Substitutions in an antibody Fv modelled against CopZ

The target is the copper chaperone CopZ from Clostridia, with this sequence: MEKKLLIEGMSCNHCVNHVRTALTEDIKGVEVREVSLDGKYAIVNMDDSVKEEELKALIEDLGFQLIAIQ

The starting antibody Fv, numbered sequentially along each chain, is: VH: QVQLQQSGPGLVKPSQTLSLTCGISGDSISSSFTFWNWLRQSPSRGLEWLGRTAQGIFPRNDYAVSMKSRITINPDTSRNQFSLQLNSVTPEDTAVYYCARFQRYGSSGHPDGLDVWGRGTLVTVSS VL: QSVLTQPPSASGTPGQRVTISCSGSSSNTDLDSINWYQQVPGKPPKLLIYYDDDRPSGVSDRFSGSKSGTSASLAISGLQSEDEADYYCEARDLSLRVTVFGGGTKLTVL

In silico complex, binder last:
Amino acid sequence: MEKKLLIEGMSCNHCVNHVRTALTEDIKGVEVREVSLDGKYAIVNMDDSVKEEELKALIEDLGFQLIAIQ
Amino acid sequence: QVQLQQSGPGLVKPSQTLSLTCGISGDSISSSFTFWNWLRQSPSRGLEWLGRTAQGIFPRNDYAVSMKSRITINPDTSRNQFSLQLNSVTPEDTAVYYCARFQRYGSSGHPDGLDVWGRGTLVTVSS
Amino acid sequence: QSVLTQPPSASGTPGQRVTISCSGSSSNTDLDSINWYQQVPGKPPKLLIYYDDDRPSGVSDRFSGSKSGTSASLAISGLQSEDEADYYCEARDLSLRVTVFGGGTKLTVL
């Protein structure tokens, strides 16, 4: 299932890479389609088993804010 | 300052298990976005990544595809150390073994790479 | 399988510029982000370059990295005798959660 993660705090291309890498490696069942610095979002495909609280914990541990999941 | 101290025997007989330990000082094995790696190096194979453990908010181990059947990396959070076990060794496993830290966390000035290394342990597999 | 290929050796004279290549095989290799390591004999490797072209604090600006397509390069300008070392490229395959190193390049300063 495709989801759009709205993320505040990404200020550079290294931040984009950290988000992509963490979503890909640290959570099972998440596939990253796109991370946009200017758009302040990530587009992912998620299995039904993925918990939104895990996504929030991951993004906030990187030092960013997960504003919404669409 | 982060330092990694390696220990373990330098001689192992064929078919036995190679066991090494890496102690961590100046950092925690449970640090977020930090991965604790084992690597080895030999003249014939060069530098070879064996596997890693992460003990942060998403604990897990990852292993090289070629090593999965023989390798175990054991974190010990209470002793702030992690160990390598490699089963059923042959002379081709003779190498200098390294532990190293990878840290992805570094939004300002910290590199994303294997930035702290142990001194290396030569392990010879021979009868 | 994922493979990173480096020339086994390279050479240059003091003051010159030398480049060391790192390329994926015909297999799909994740070269989107390449790290480089220097290893002086008798010591563990040292991180020189990360994310293709960034230098850690304390690494001379004589070292630079670049990437084009499936190929990456480490360049050393103003070659010095202490640059004589082995150089390794490294990449992550994120889907397999593995790290892959190139075979290494022995740099000789003539």

All structures and binding effects described here are computed, and none has been measured.

The first candidate, heavy-chain F35→V/F58→Y, is likely a setback. In the starting design, F35 in CDR-H1 only grazes the target's D26, while F58 in CDR-H2 rests against the target's hydrophobic I27 and L58. The candidate has no reliable modelled pose. Losing a ring at 35 or adding a hydroxyl at 58 could each be responsible, and the starting design stays.

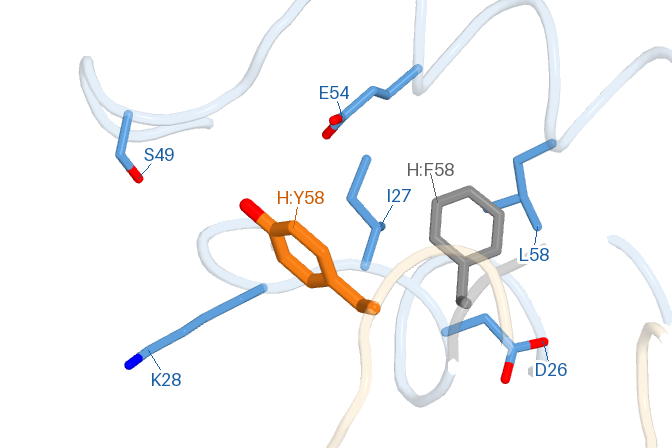
Heavy-chain F58→Y near target D26, I27, K28, E54 and L58, with the old side chain gray, the new one orange and target residues blue. Only one of the repeated predictions is pictured each time, with dashes for its possible hydrogen bonds; the discussion ignores those that don't recur across predictions.

Per the model, light-chain L94→D probably lowers affinity for the target sharply. This CDR-L3 leucine lies along the target's helical T21, T24 and E25, and with aspartate the model cannot place the antibody with confidence. The substitution removes nonpolar surface and puts a negative charge near a glutamate, a plausible double cost. Leucine stays.

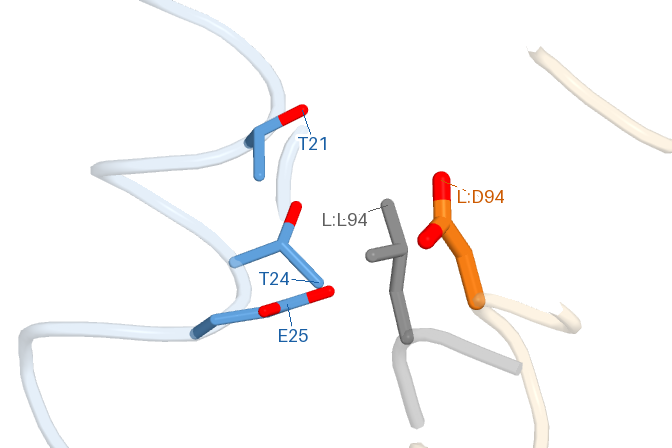
Light-chain L94→D with target T21, T24 and E25.

Heavy-chain I57→L is expected to leave the complex essentially unchanged. Isoleucine in CDR-H2 leans on the target's D61, and leucine reaches A57 on the same helix as well. The two side chains are isomers and seem to serve equally here, so isoleucine is kept.

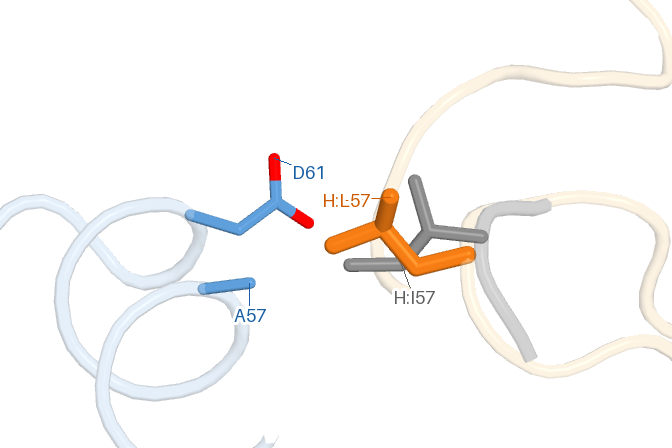
Heavy-chain I57→L with target A57 and D61.

Heavy-chain F58→N/light-chain R97→E is likely a step backward. It replaces the ring that covers the target's I27 and L58, along with a CDR-L3 arginine that hydrogen-bonds to the backbone of target E25. No dependable pose emerges. Asparagine is a poor partner for hydrophobic residues and glutamate could repel E25, but the effects cannot be separated. Neither is adopted.

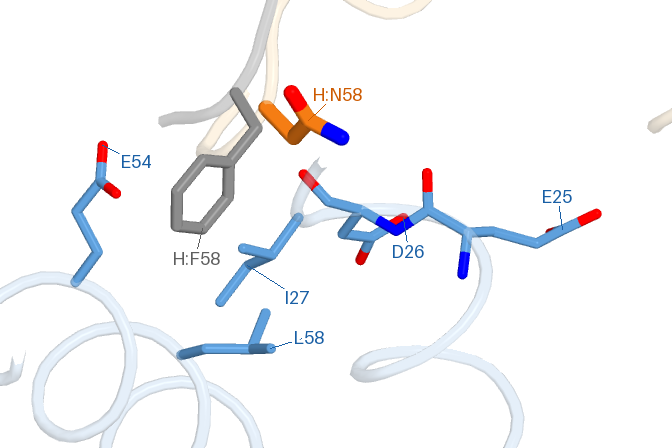
Heavy-chain F58→N, laid onto the earlier design's pose, with target E25, D26, I27, E54 and L58.

Per the model, light-chain D54→E probably does not alter affinity. Aspartate in CDR-L2 hydrogen-bonds to the target's H14, and the longer glutamate keeps that bond while also lying against the histidine. The added contact brings no clear benefit, and D54 remains.

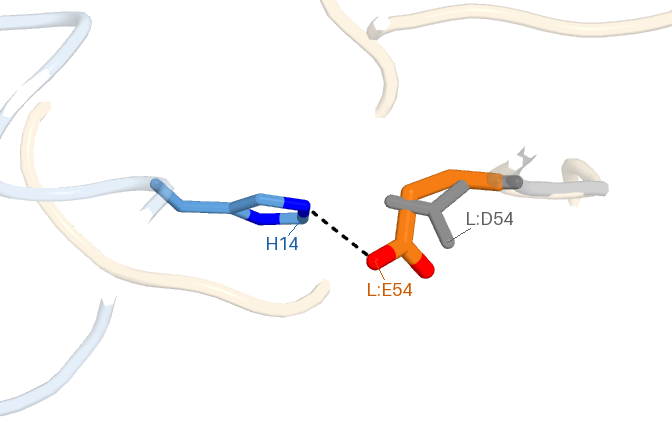
Light-chain D54→E with target H14.

Light-chain Y51→S is expected to weaken the complex severely. This CDR-L2 tyrosine spreads across the target's H14, N17 and H18 and hydrogen-bonds to H18. With serine, the binding arrangement becomes uncertain. Serine has a hydroxyl too, but probably lacks the reach and surface to span this stretch of helix. Tyrosine stays.

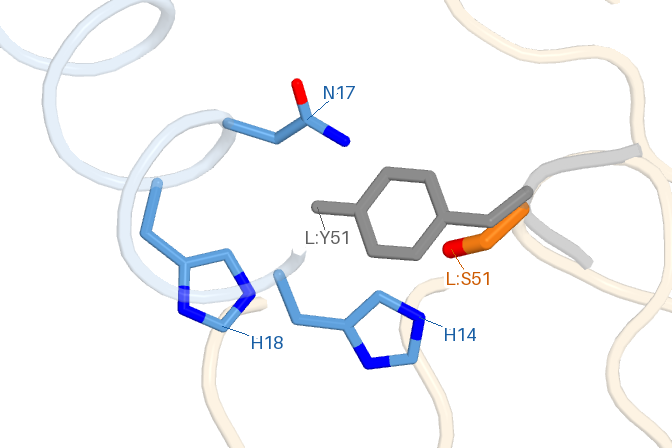
Light-chain Y51→S, laid onto the earlier design's pose, with target H14, N17 and H18.

Heavy-chain D112→T/light-chain Y51→R is likely a setback. Both original residues hydrogen-bond to the target's H18, with D112 reaching it from CDR-H3, and the model settles on no convincing pose without them. Removing a carboxylate and introducing a positive charge may both suit the histidine poorly, though neither can be singled out. The pair is dropped.

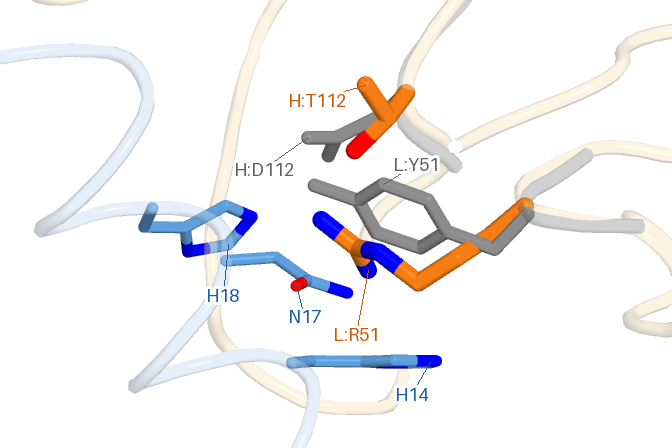
Light-chain Y51→R and heavy-chain D112→T, laid onto the earlier design's pose, with target H14, N17 and H18.

Per the model, heavy-chain F58→R/light-chain R97→K probably lowers affinity. The ring against the target's I27 and L58 becomes a charged side chain, and the arginine bonded to the backbone of target E25 becomes a shorter lysine. The pose is again unresolved. Losing hydrophobic cover is a reasonable suspect, but lysine may contribute. The starting design is still the best design so far.

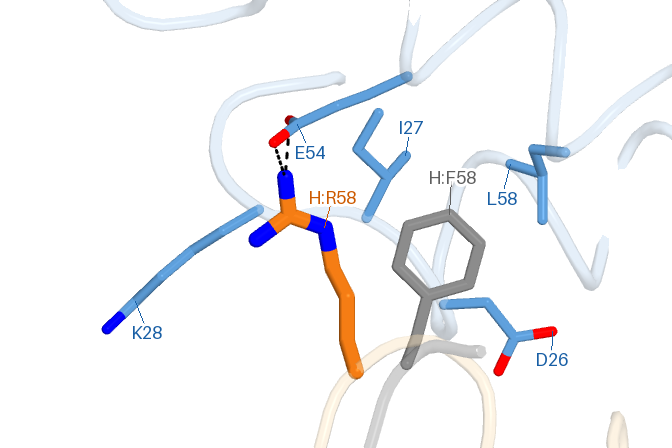
Heavy-chain F58→R with target D26, I27, K28, E54 and L58.

Heavy-chain R60→H is expected to strengthen the complex. The CDR-H2 arginine touches the target's D26, forms a salt bridge with it and hydrogen-bonds to the backbone of target E25. Histidine keeps only the close contact with D26, while heavy-chain I57 gains contact with target A57. These contacts do not readily explain the gain, although a compact side chain may let the loop settle better. This becomes the best design so far.

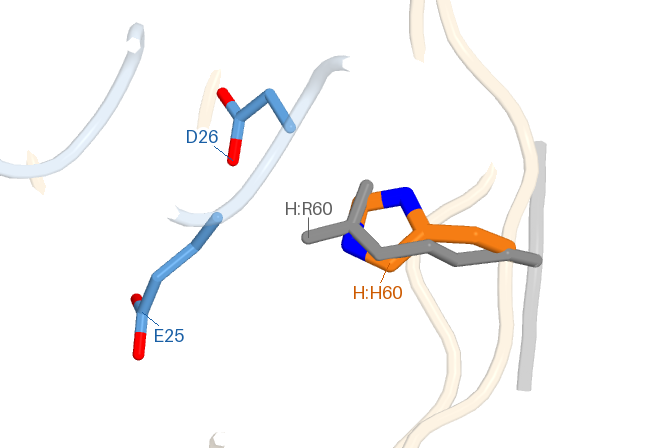
Heavy-chain R60→H with target E25 and D26.

Heavy-chain F35→S is likely a major setback. The phenylalanine merely brushes the target's D26, yet with serine there is no trustworthy pose. So slight a contact cannot account for the loss. The ring may instead support the surrounding binding loops, which would also fit the earlier candidate carrying valine here. F35 is retained.

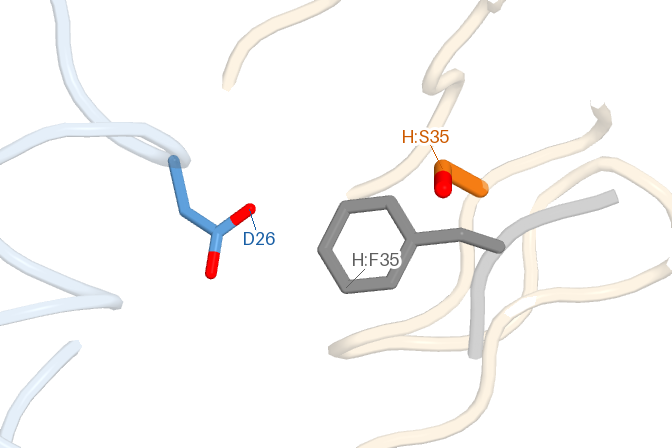
Heavy-chain F35→S with target D26.

Per the model, light-chain Y51→D probably lowers affinity greatly. Aspartate still hydrogen-bonds to the target's H18 and bonds to target H14 through its own backbone, but the tyrosine's broad contact with H14, N17 and H18 disappears. Elsewhere, heavy-chain I57 loses target A57 and heavy-chain R104 loses its packing against H18, while heavy-chain F58 and light-chain R97 make new contacts. As with serine, the missing ring appears to matter, and tyrosine stays.

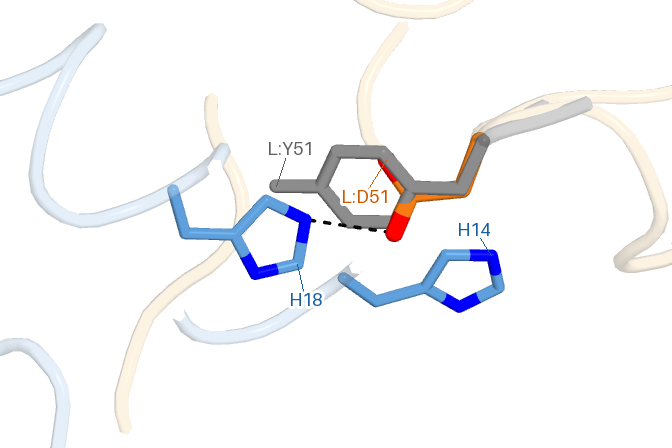
Light-chain Y51→D with target H14 and H18, the old binder laid onto the new pose.

Heavy-chain H60→I is expected to weaken the complex. Isoleucine touches the target's D26 just as histidine does, but its neighbors rearrange. On the heavy chain, I57 takes over from F58 against target L58, R104 loses its salt bridge to target E25 and its packing against target H18, and D62 comes close to the like-charged E25. A branched, nonpolar residue may fit this acidic edge badly enough to shift the interface. Histidine is kept.

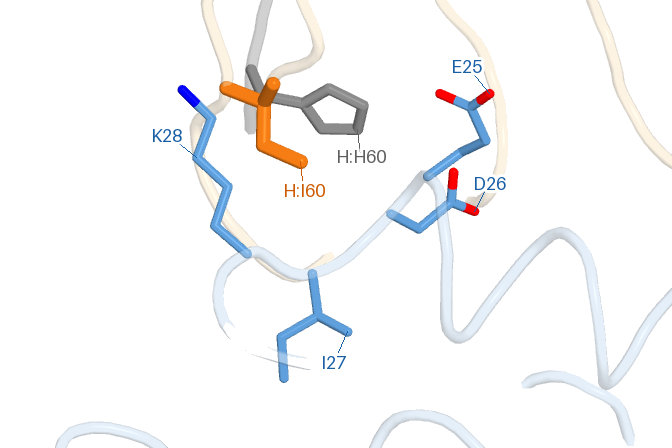
Heavy-chain H60→I with target E25, D26, I27 and K28.

Heavy-chain D112→E/light-chain S33→P is likely an improvement. Glutamate preserves the hydrogen bond to the target's H18, though without aspartate's snug contact. In CDR-L1, proline just reaches target N17, where serine had no lasting contact. Light-chain Y51 moves its hydrogen bond from H18 to N17, heavy-chain F58 gains target D26, and heavy-chain R104 eases away from target H18 and A22. A longer acid or a stiffer loop could be helping, and the credit cannot be divided. Both enter the best design so far.

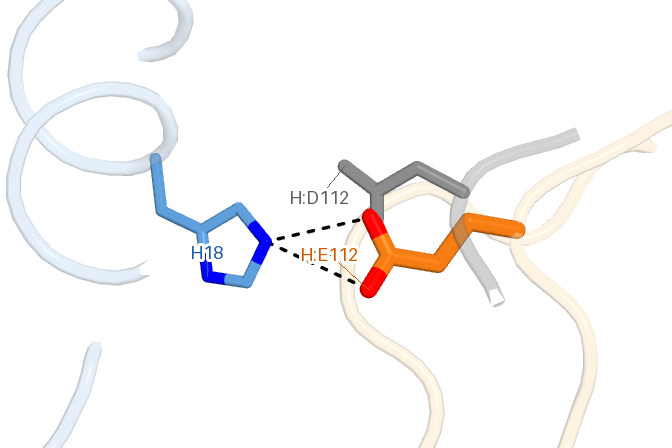
Heavy-chain D112→E with target H18.

Per the model, light-chain D54→E on this new background probably leaves affinity about where it is. Aspartate now only skims the target's H14, and glutamate makes fuller contact. As before, more contact with H14 from this position seems to add little, so aspartate stays.

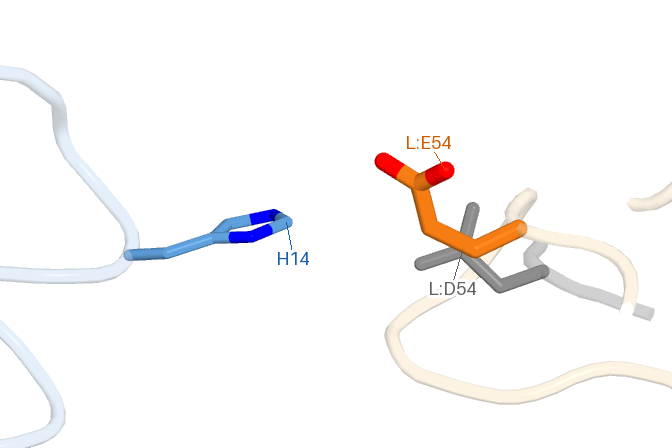
Light-chain D54→E with target H14.

Heavy-chain F33→H is expected to strengthen the complex. The CDR-H1 phenylalanine sits against the target's D61 and L62. Histidine keeps that packing and adds hydrogen bonds to both the side chain and the backbone of D61. A ring that can also donate hydrogen bonds plausibly suits a spot where an acid adjoins a leucine. The substitution joins the best design so far.

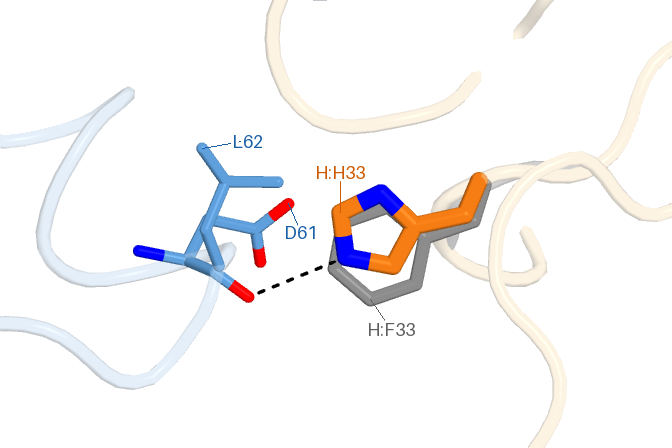
Heavy-chain F33→H with target D61 and L62.

Heavy-chain S30→T is likely a wash. Neither residue at this CDR-H1 position makes a persistent contact with the target, so the added methyl group apparently has nothing to engage. Serine remains.

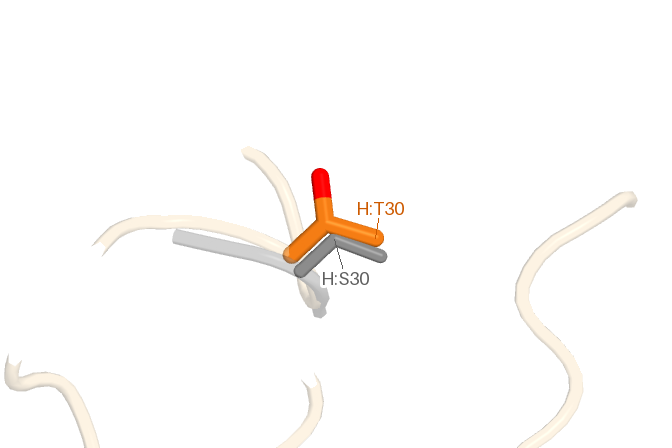
Heavy-chain S30→T, with no target residue close enough to draw.

Per the model, heavy-chain S32→R/I57→L probably makes little difference to affinity. Serine in CDR-H1 scarcely reaches the target's D61, whereas arginine lies against it and forms a salt bridge. Leucine touches target A57 and D61 as isoleucine does. The new bridge may only repay the cost of ordering arginine and stripping water from the charges. Neither substitution is carried forward.

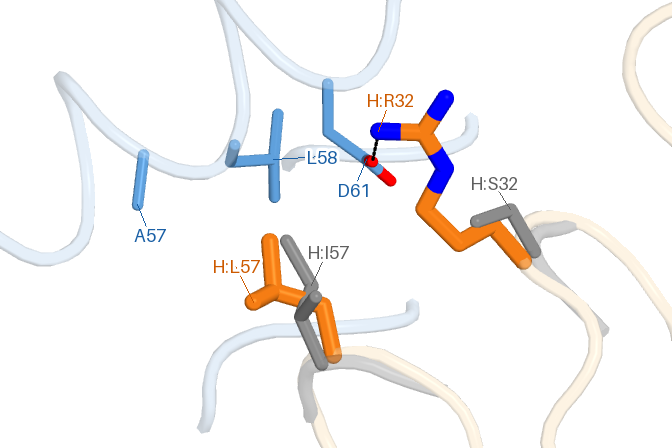
Heavy-chain I57→L and S32→R with target A57, L58 and D61.

The best design overall carries heavy-chain F33→H/R60→H/D112→E and light-chain S33→P. It has a confidently modelled interface and is predicted to bind far better than the starting design. Its sequence is: VH: QVQLQQSGPGLVKPSQTLSLTCGISGDSISSSHTFWNWLRQSPSRGLEWLGRTAQGIFPHNDYAVSMKSRITINPDTSRNQFSLQLNSVTPEDTAVYYCARFQRYGSSGHPEGLDVWGRGTLVTVSS VL: QSVLTQPPSASGTPGQRVTISCSGSSSNTDLDPINWYQQVPGKPPKLLIYYDDDRPSGVSDRFSGSKSGTSASLAISGLQSEDEADYYCEARDLSLRVTVFGGGTKLTVL

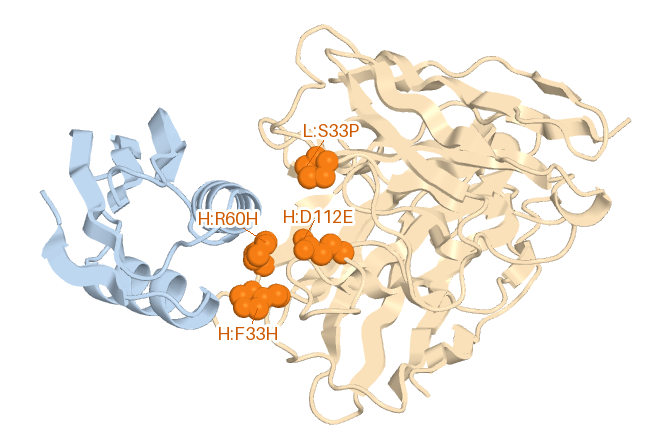
The whole final complex, with the target pale blue, the binder pale orange and side chains that differ from the start as orange spheres.

Around the target's H14, N17 and H18, the predictions favor a broad aromatic residue and an acidic partner for H18, supplied by light-chain Y51 and heavy-chain E112. That glutamate is favored together with light-chain P33. Heavy-chain Y105 also lies against target H18 and L62, though it is never varied.

At the target's acidic E25 and D26, the modelled interface uses salt bridges from heavy-chain R52 and R104 and light-chain R92, none of them tested by substitution, with light-chain L94 and R97 alongside. More positive charge is not automatically preferred, since histidine is favored over arginine, as well as isoleucine, at heavy-chain 60. Near the target's I27, A57 and L58, the predictions favor hydrophobic cover from heavy-chain F58, whose replacements all come in pairs, and isoleucine or leucine at heavy-chain 57. At target D61 and L62, they favor a hydrogen-bonding ring, heavy-chain H33.

The predictions argue most strongly against a small polar residue at light-chain 51, aspartate at light-chain 94 and serine at heavy-chain 35, despite how little of the target that last position touches. Extra contact from light-chain 54 or heavy-chain 32 shows no clear predicted benefit.